# Reading the interface of a guanylyltransferase minibinder

Our target is 3-phospho-D-glycerate guanylyltransferase from Novosphingobium. The site we are looking at spans a helical face, neighbouring loops and a short strand near the C-terminus. Its partner is an 85-residue minibinder. Every structure and outcome here is computed, so experiments might tell a different story.

Target sequence: MTLAAATWVLIPVKARGAGKTRLAALLSAAERESLVEAMLEHVVDVTQAQVARIVIIGPERGGIAAHLERFEDPGGGLNAALEHGRRGIASRSDAPERLIVLPADLPCLVPDDVARLRDLAAGAVGIAPDRHGHGTNALSLPLPAAARFRFRFGPDSAALHRLEAEILRLSVVTITTPGLEKDIDEHSDLADAAHMFSPAS

Starting binder: MLSAEEVIEKLKELFKEMRKKESISYEEYLKYKQKIFEIMNQYKDDSGRLKVFFLDTPYFFLVSVYVDDDLVAQLFMPLKKKKNQ

The two are predicted to dock like this:
């Protein structure tokens, strides 16, 4: 079995109308939803050839994501949703040997980024920090070894996820690439991910 | 030479026209991007108050216009999907 054949990706997707309010303040609700959908389509398109399966946790989606397996978000926030999705995946007879958690909002993601998260030793947890180094944009979890890994997304989550791996006696590999660092949620993110033009600079 | 307000209004008019389309091709986007540059270059204020950010992806474009760090105009535009790509 190839590493790709043994790896699934779980993508949490926010409830309709909940995303990108700061980044897209002058877009209509319909336009914000289309933006979220387009970002998700990019992440799915980049990822699908690198792994055996992509699973969404969140509301029904159109486009390329309409064909993906989906779990309904149980409520209670991102960490509860990811726990729910991981449990559903790990309980299967065809459960993967590795589960990657990717956000839907990585506009710079490329296939090699996914491969780096996939191609880790069986006892390793992969952690992709955000551009500031304090948060977490992606995780790569060996299963069943990381079945009790607690999702700690939020403030200082990179350090908290490193601690979770240590508690389970799993090694940590930090993966830093532009595609994994550059999530976009607010105006300050544009300086890192967008081209700026000023006529009189 | 135009004021920042006049340039913003020209950009808003262009964005309004672009929104009439459900999506555009990348070639069409480049033509609109050139029009945005032409409108921006009519602004004469050496303070650098006016900034435009272009987030370009294979699936969409997001154009965000700021004056003094305040968002004043914005455009989201889906890219037409290429055949079988």
């Amino acid at each position: 079995m190839t590493l790709a054949a043994a790896t699934w990706v779980l993508i949490p997707v926010k409830a309709r109308g909940a995303g990108k309010t700061r980044l897209a303040a002058l877009l209509s609700a319909a336009e914000r939803e289309s933006l979220v959908e387009a970002m998700l389509e990019h992440v799915v398109d980049v990822t699908q050839a690198q792994v055996a399966r992509i699973v969404i946790i969140g509301p029904e989606r159109g486009g390329i994501a309409a064909h993906l397996e989906r779990f309904e978000d149980p409520g209670g926030g991102l960490n509860a949703a990811l726990e729910h999705g991981r449990r559903g995946i790990a309980s299967r007879s065809d459960a993967p040997e590795r589960l990657i958690v990717l956000p839907a909002d990585l506009p710079c993601l490329v296939p090699d980024d996914v491969a780096r998260l996939r191609d880790l030793a069986a006892g390793a947890v992969g952690i992709a920090p955000d551009r500031h180094g304090h948060g977490t944009n992606a995780l790569s979890l060996p299963l069943p070894a990381a079945a009790r890994f607690r999702f700690r997304f939020g403030p200082d989550s990179a350090a908290l996820h490193r601690l979770e791996a240590e508690i389970l006696r799993l090694s940590v590999v930090t993966i830093t690439t532009p595609g994994l660092e550059k999530d976009i949620d607010e105006h300050s993110d544009l300086a890192d991910a967008a081209h700026m033009f000023s006529p009189a600079s | 030479m135009l004021s920042a307000e006049e340039v913003i209004e020209k950009l808003k008019e262009l964005f309004k026209e672009m929104r009439k389309k459900e999506s555009i091709s990348y070639e069409e986007y480049l033509k609109y991007k050139q029009k945005i540059f032409e409108i921006m270059n009519q602004y004469k204020d050496d303070s650098g108050r006016l900034k435009v950010f272009f987030l370009d992806t294979p699936y969409f474009f997001l154009v965000s216009v700021y004056v003094d760090d305040d968002l004043v105009a914005q455009l989201f535009m889906p890219l037409k999907k290429k055949k079988n790509q």

At the outset, the binder's first strand pairs with the target's short strand, through backbone hydrogen bonds from binder V52 and F54 to target F197 and H195. We compare each variant with the parent sequence, meaning the best design so far.

## Variant 1: M40→A and F53→Y

We begin with M40, in the binder's second helix, which rests against target F197 and P199. F53, on its first strand, touches target L190, A194 and M196.

This variant is predicted to bind more tightly, and both mutations enter the parent sequence. Alanine keeps the F197 contact, binder L50 takes over at P199, and tyrosine retains the old ring's partners. We cannot credit either mutation alone.

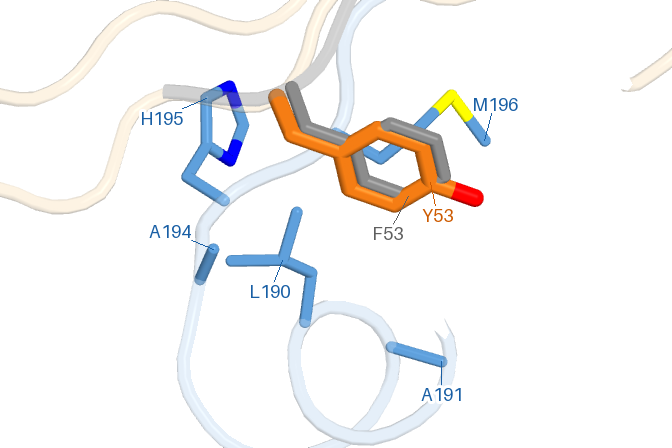
F53→Y, with the old side chain gray, the new one orange, and target residues including L190, A194 and M196 blue. Each close-up shows one of several predicted models, with close polar atoms joined by dashes; a bond that most other predictions lack is treated as absent in the text.

## Variant 2: K31→E

Next we reverse a charge in the binder's second helix, where K31 has no steady contact with the target.

The score is essentially unchanged, so the parent sequence stays. Glutamate finds no lasting partner either, which probably explains the indifference.

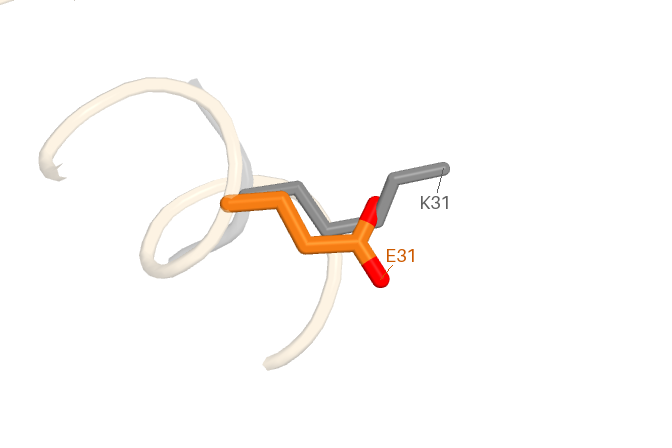
K31→E, with no target residue near enough to draw.

## Variant 3: F37→I and Y66→E

Binder F37, in the second helix, meets target F197, while Y66, on the binder's second strand, lies against target H187 and L190.

The pair is superior by the score, and we carry both forward. Isoleucine still touches F197. Glutamate gives up L190 and hydrogen-bonds to H187. A polar partner may suit that histidine, but the starting tyrosine also makes such a bond, so the explanation remains uncertain.

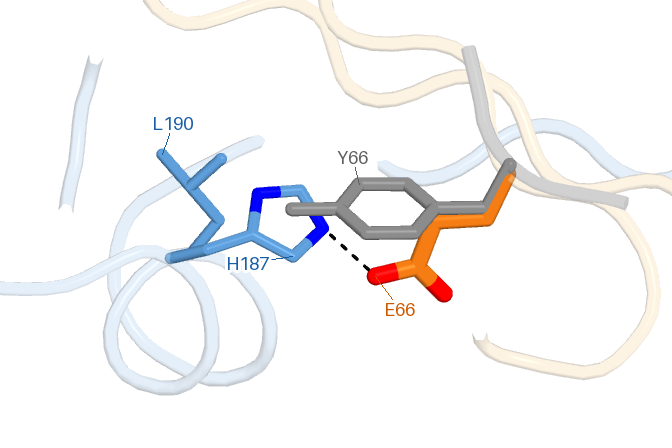
Y66→E beside target H187 and L190.

## Variant 4: Y53→N

Back on the first strand, binder Y53 now covers target L190, A191, A194 and M196.

With asparagine, predicted binding is weaker, and tyrosine stays. Of those partners only L190 remains, suggesting that a short polar side chain cannot cover this hydrophobic patch as a ring does.

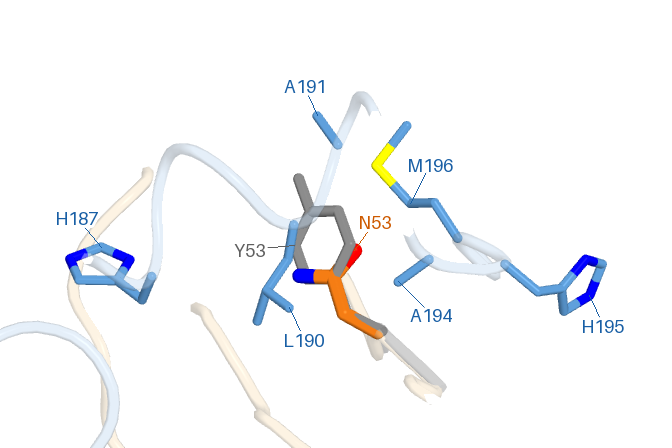
Y53→N among target residues including L190, A191, A194 and M196.

## Variant 5: S64→V and Q74→G

Binder S64, on the second strand, only grazes target H187 and L190. Binder Q74, on the third, hydrogen-bonds to the target backbone at L23, A25 and L26, and nestles against A24, L26 and L27.

This variant is far inferior by the score, and we keep neither mutation. Valine gains contact with L190, but glycine hardly reaches the loop. The lost hydrogen bonds are the likely cost, although valine may contribute.

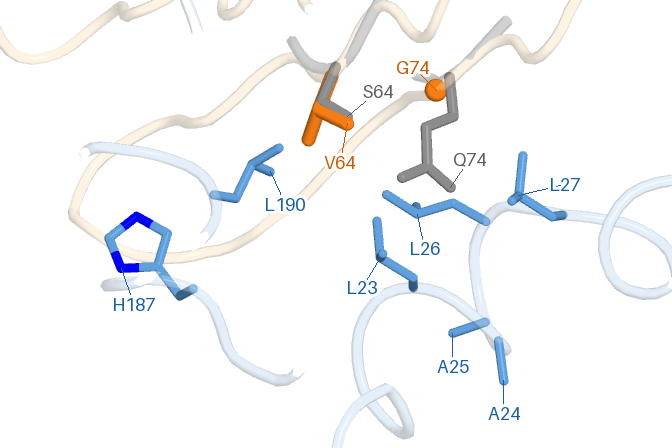
Q74→G and S64→V with target L23 through L27, H187 and L190.

## Variant 6: V52→A and Y53→F

Consider two neighbours on the binder's first strand. V52 pairs with the backbone of target F197, and Y53 covers the patch around target L190.

Predicted binding is about the same, leaving the parent sequence in place. Alanine preserves the backbone bond, which needs no particular side chain. Phenylalanine holds target L190 and M196, so the ring seems to matter more than its hydroxyl.

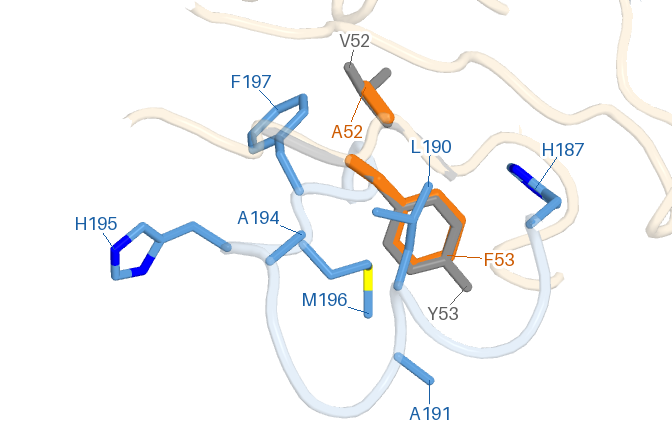
Y53→F and V52→A near target residues including L190, M196 and F197.

## Variant 7: L71→I and Q74→S

On the binder's third strand, L71 leans on target L26, and Q74 bonds to the backbone of that same loop.

The result is predicted to bind far more weakly and is set aside. Isoleucine keeps L26 and adds target H187, but serine bonds only to L26. Binder L62 and F76 also lose their contacts with the loop. Serine is probably too short to replace glutamine, though again the mutation is not isolated.

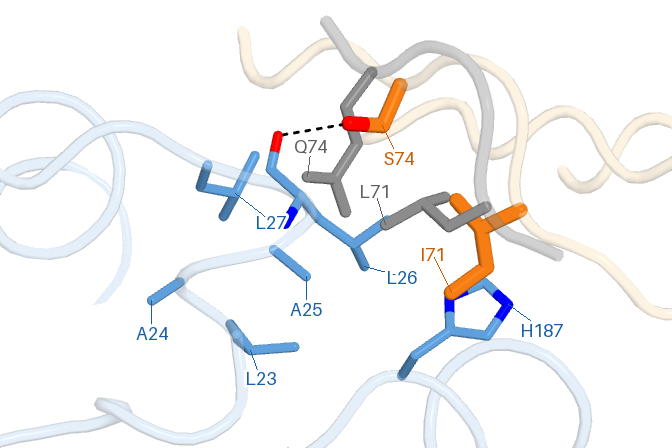
Q74→S and L71→I with target L23 through L27 and H187.

## Variant 8: Y43→R and Y59→W

Now we turn to the binder's loops. Y43 just brushes target P199. Y59 lies against target E41, H42 and D45, hydrogen-bonding to that aspartate.

By the score this pair is inferior, so both tyrosines remain. Arginine settles against P199, and tryptophan extends to target I64 but loses the hydrogen bond. Extra bulk may be poor compensation for a polar interaction on an acidic surface, although either mutation could be responsible.

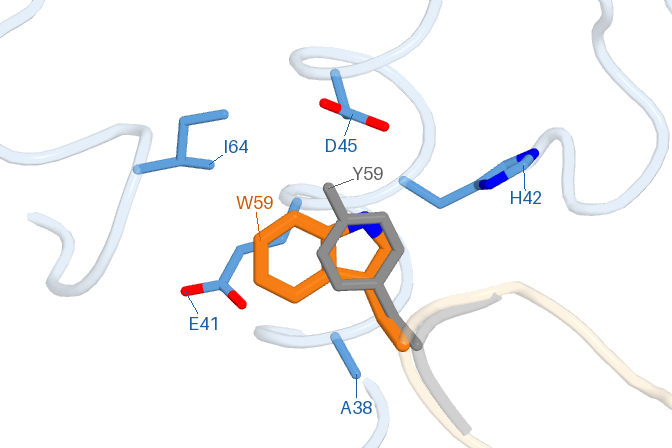
Y59→W facing target A38, E41, H42, D45 and I64.

## Variant 9: D45→N and L55→F

The binder's own D45, in a loop, touches target P199 and A200. Its first-strand L55 contacts target P107 and L190.

We get weaker predicted binding and retain the parent sequence. Yet asparagine hydrogen-bonds to target S201 and the P199 backbone, while phenylalanine adds target I184, A193 and A194. These richer contacts do not explain the result.

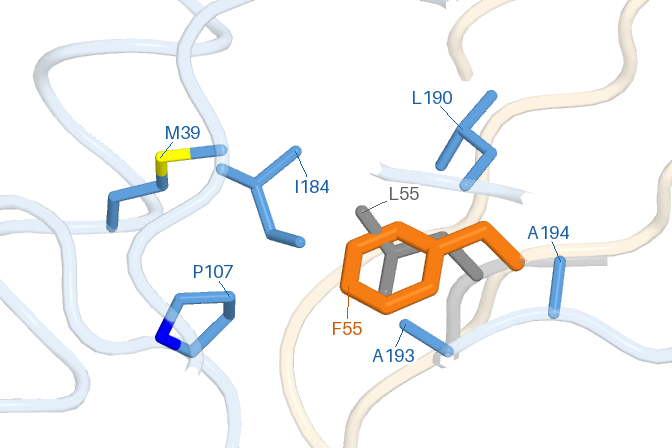
L55→F amid target M39, P107, I184, L190, A193 and A194.

## Variant 10: S64→R

Here a long, charged side chain replaces binder S64, the second-strand residue that skims target H187 and L190.

The variant is far inferior by the score and is dropped. Its placement on the target is too uncertain for us to read contacts. Arginine may crowd the interface, but that is conjecture.

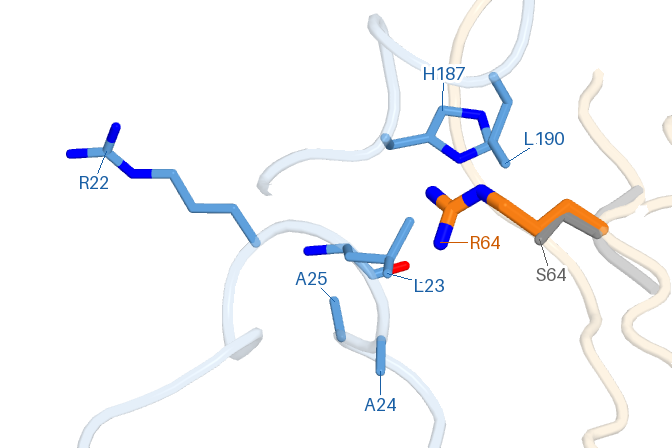
S64→R laid onto the parent sequence's pose, near target R22 through A25, H187 and L190.

## Variant 11: Y59→R

Here arginine replaces binder Y59, the loop residue that touches target E41 and H42 and hydrogen-bonds to target D45.

The mutant is predicted to bind more tightly and becomes the parent sequence. Arginine stays against E41 and H42 and forms salt bridges with both E41 and D45. This single mutation earns the credit, most likely because its positive charge complements the acidic patch.

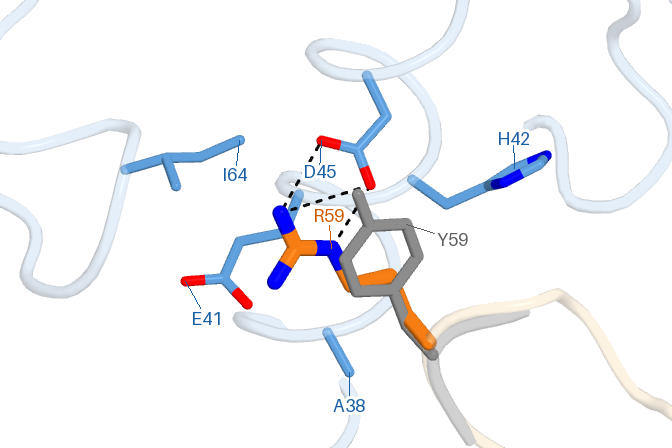
Y59→R facing target A38, E41, H42, D45 and I64.

## Variant 12: V72→I and F76→L

On the binder's third strand, V72 makes only glancing contact with target L26, whereas F76 spreads across target L27, S34, L35 and A38.

Predicted binding is far weaker, and neither mutation is kept. Isoleucine remains peripheral, and leucine loses A38. We suspect the missing ring, since leucine is hydrophobic but offers less surface, though this pair cannot establish that.

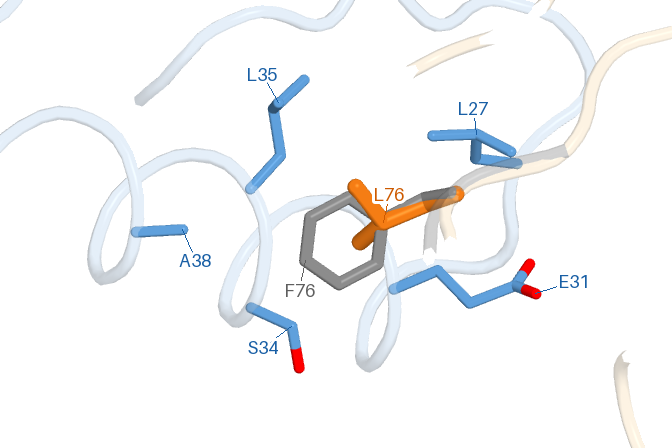
F76→L beside target L27, E31, S34, L35 and A38.

## Variant 13: T57→A

Binder T57, at the end of the first strand, sits against target H42 and P107.

Alanine proves inferior by the score, so threonine stays. The smaller residue keeps P107 but loses H42, which binder P58 picks up, while binder L55 and F76 shed contacts. Threonine may both fill space and help position its neighbours.

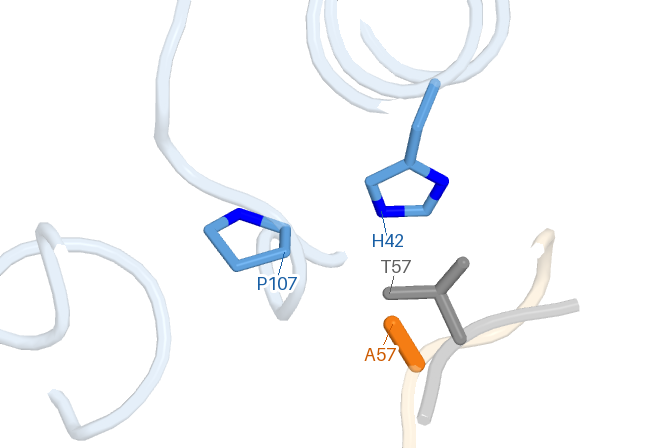
T57→A with target H42 and P107.

## Variant 14: F76→Q

We return to binder F76 and its target partners L27, S34, L35 and A38, this time changing nothing else.

This variant is predicted to bind far more weakly, and we keep phenylalanine. Glutamine hydrogen-bonds to S34 and still touches L35, but loses L27 and A38. Taken with the leucine variant, this suggests the patch favors a broad hydrophobic ring.

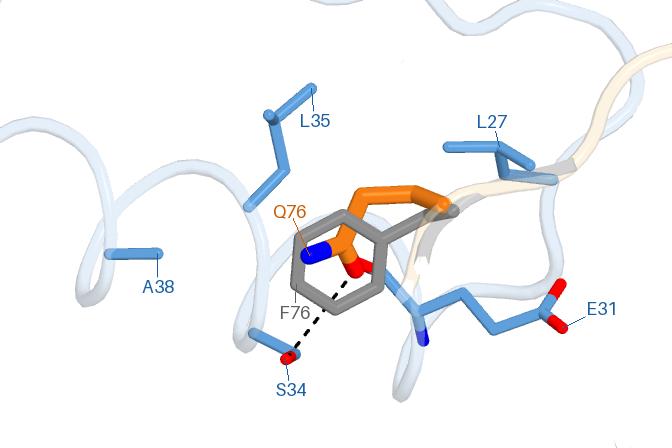
F76→Q beside target L27, E31, S34, L35 and A38.

## Variant 15: V52→I and T57→A

Both positions lie on the binder's first strand, where V52 pairs with target F197 and T57 meets target H42 and P107.

The combination is inferior by the score, and the parent sequence stands. Isoleucine maintains the backbone bond, while alanine loses H42 and scarcely reaches P107. Since T57→A is unfavorable alone, it plausibly accounts for this result too.

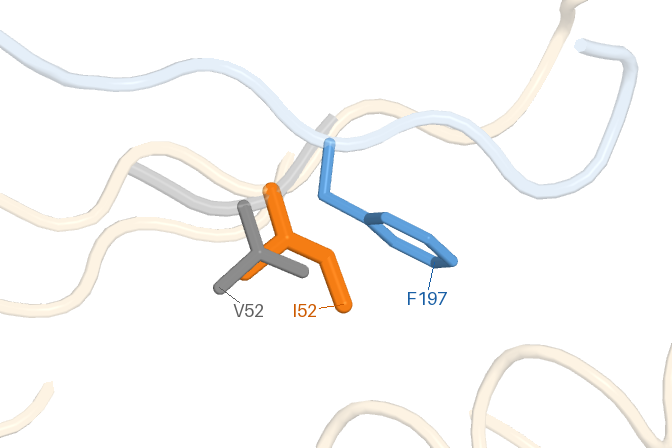
V52→I next to target F197.

## What this target wants from a binder

The best design overall is variant 11, which carries F37→I, M40→A, F53→Y, Y59→R and Y66→E. It is far superior to the start by the score, and its interface is predicted with confidence.

Final binder: MLSAEEVIEKLKELFKEMRKKESISYEEYLKYKQKIIEIANQYKDDSGRLKVYFLDTPRFFLVSVEVDDDLVAQLFMPLKKKKNQ

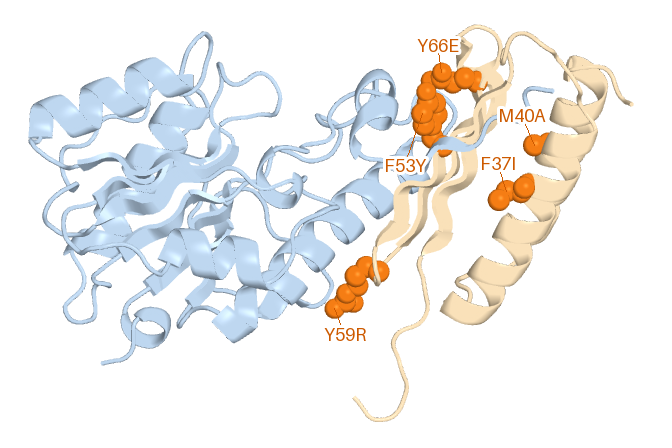
The final complex, with the target pale blue, the binder pale orange, and side chains that differ from the start as orange spheres.

So what do the predictions favor? They favor a binder strand paired with the target's through positions 52 and 54, with an aromatic ring at 53 over target L190 and M196, and with L55 and T57 retained. On the target's helical face, they favor a positive charge at binder position 59 and phenylalanine at 76, alongside the untested binder F60. For the target loop from L23 to L27, they point to glutamine at binder position 74, long and polar enough to reach the backbone.

The same predictions caution against small side chains at binder positions 53, 57 and 74, losing the ring at 76, and putting arginine at 64. Extra contacts alone do not ensure tighter predicted binding. What seems to count is matching each side chain's reach and chemistry to the patch it faces.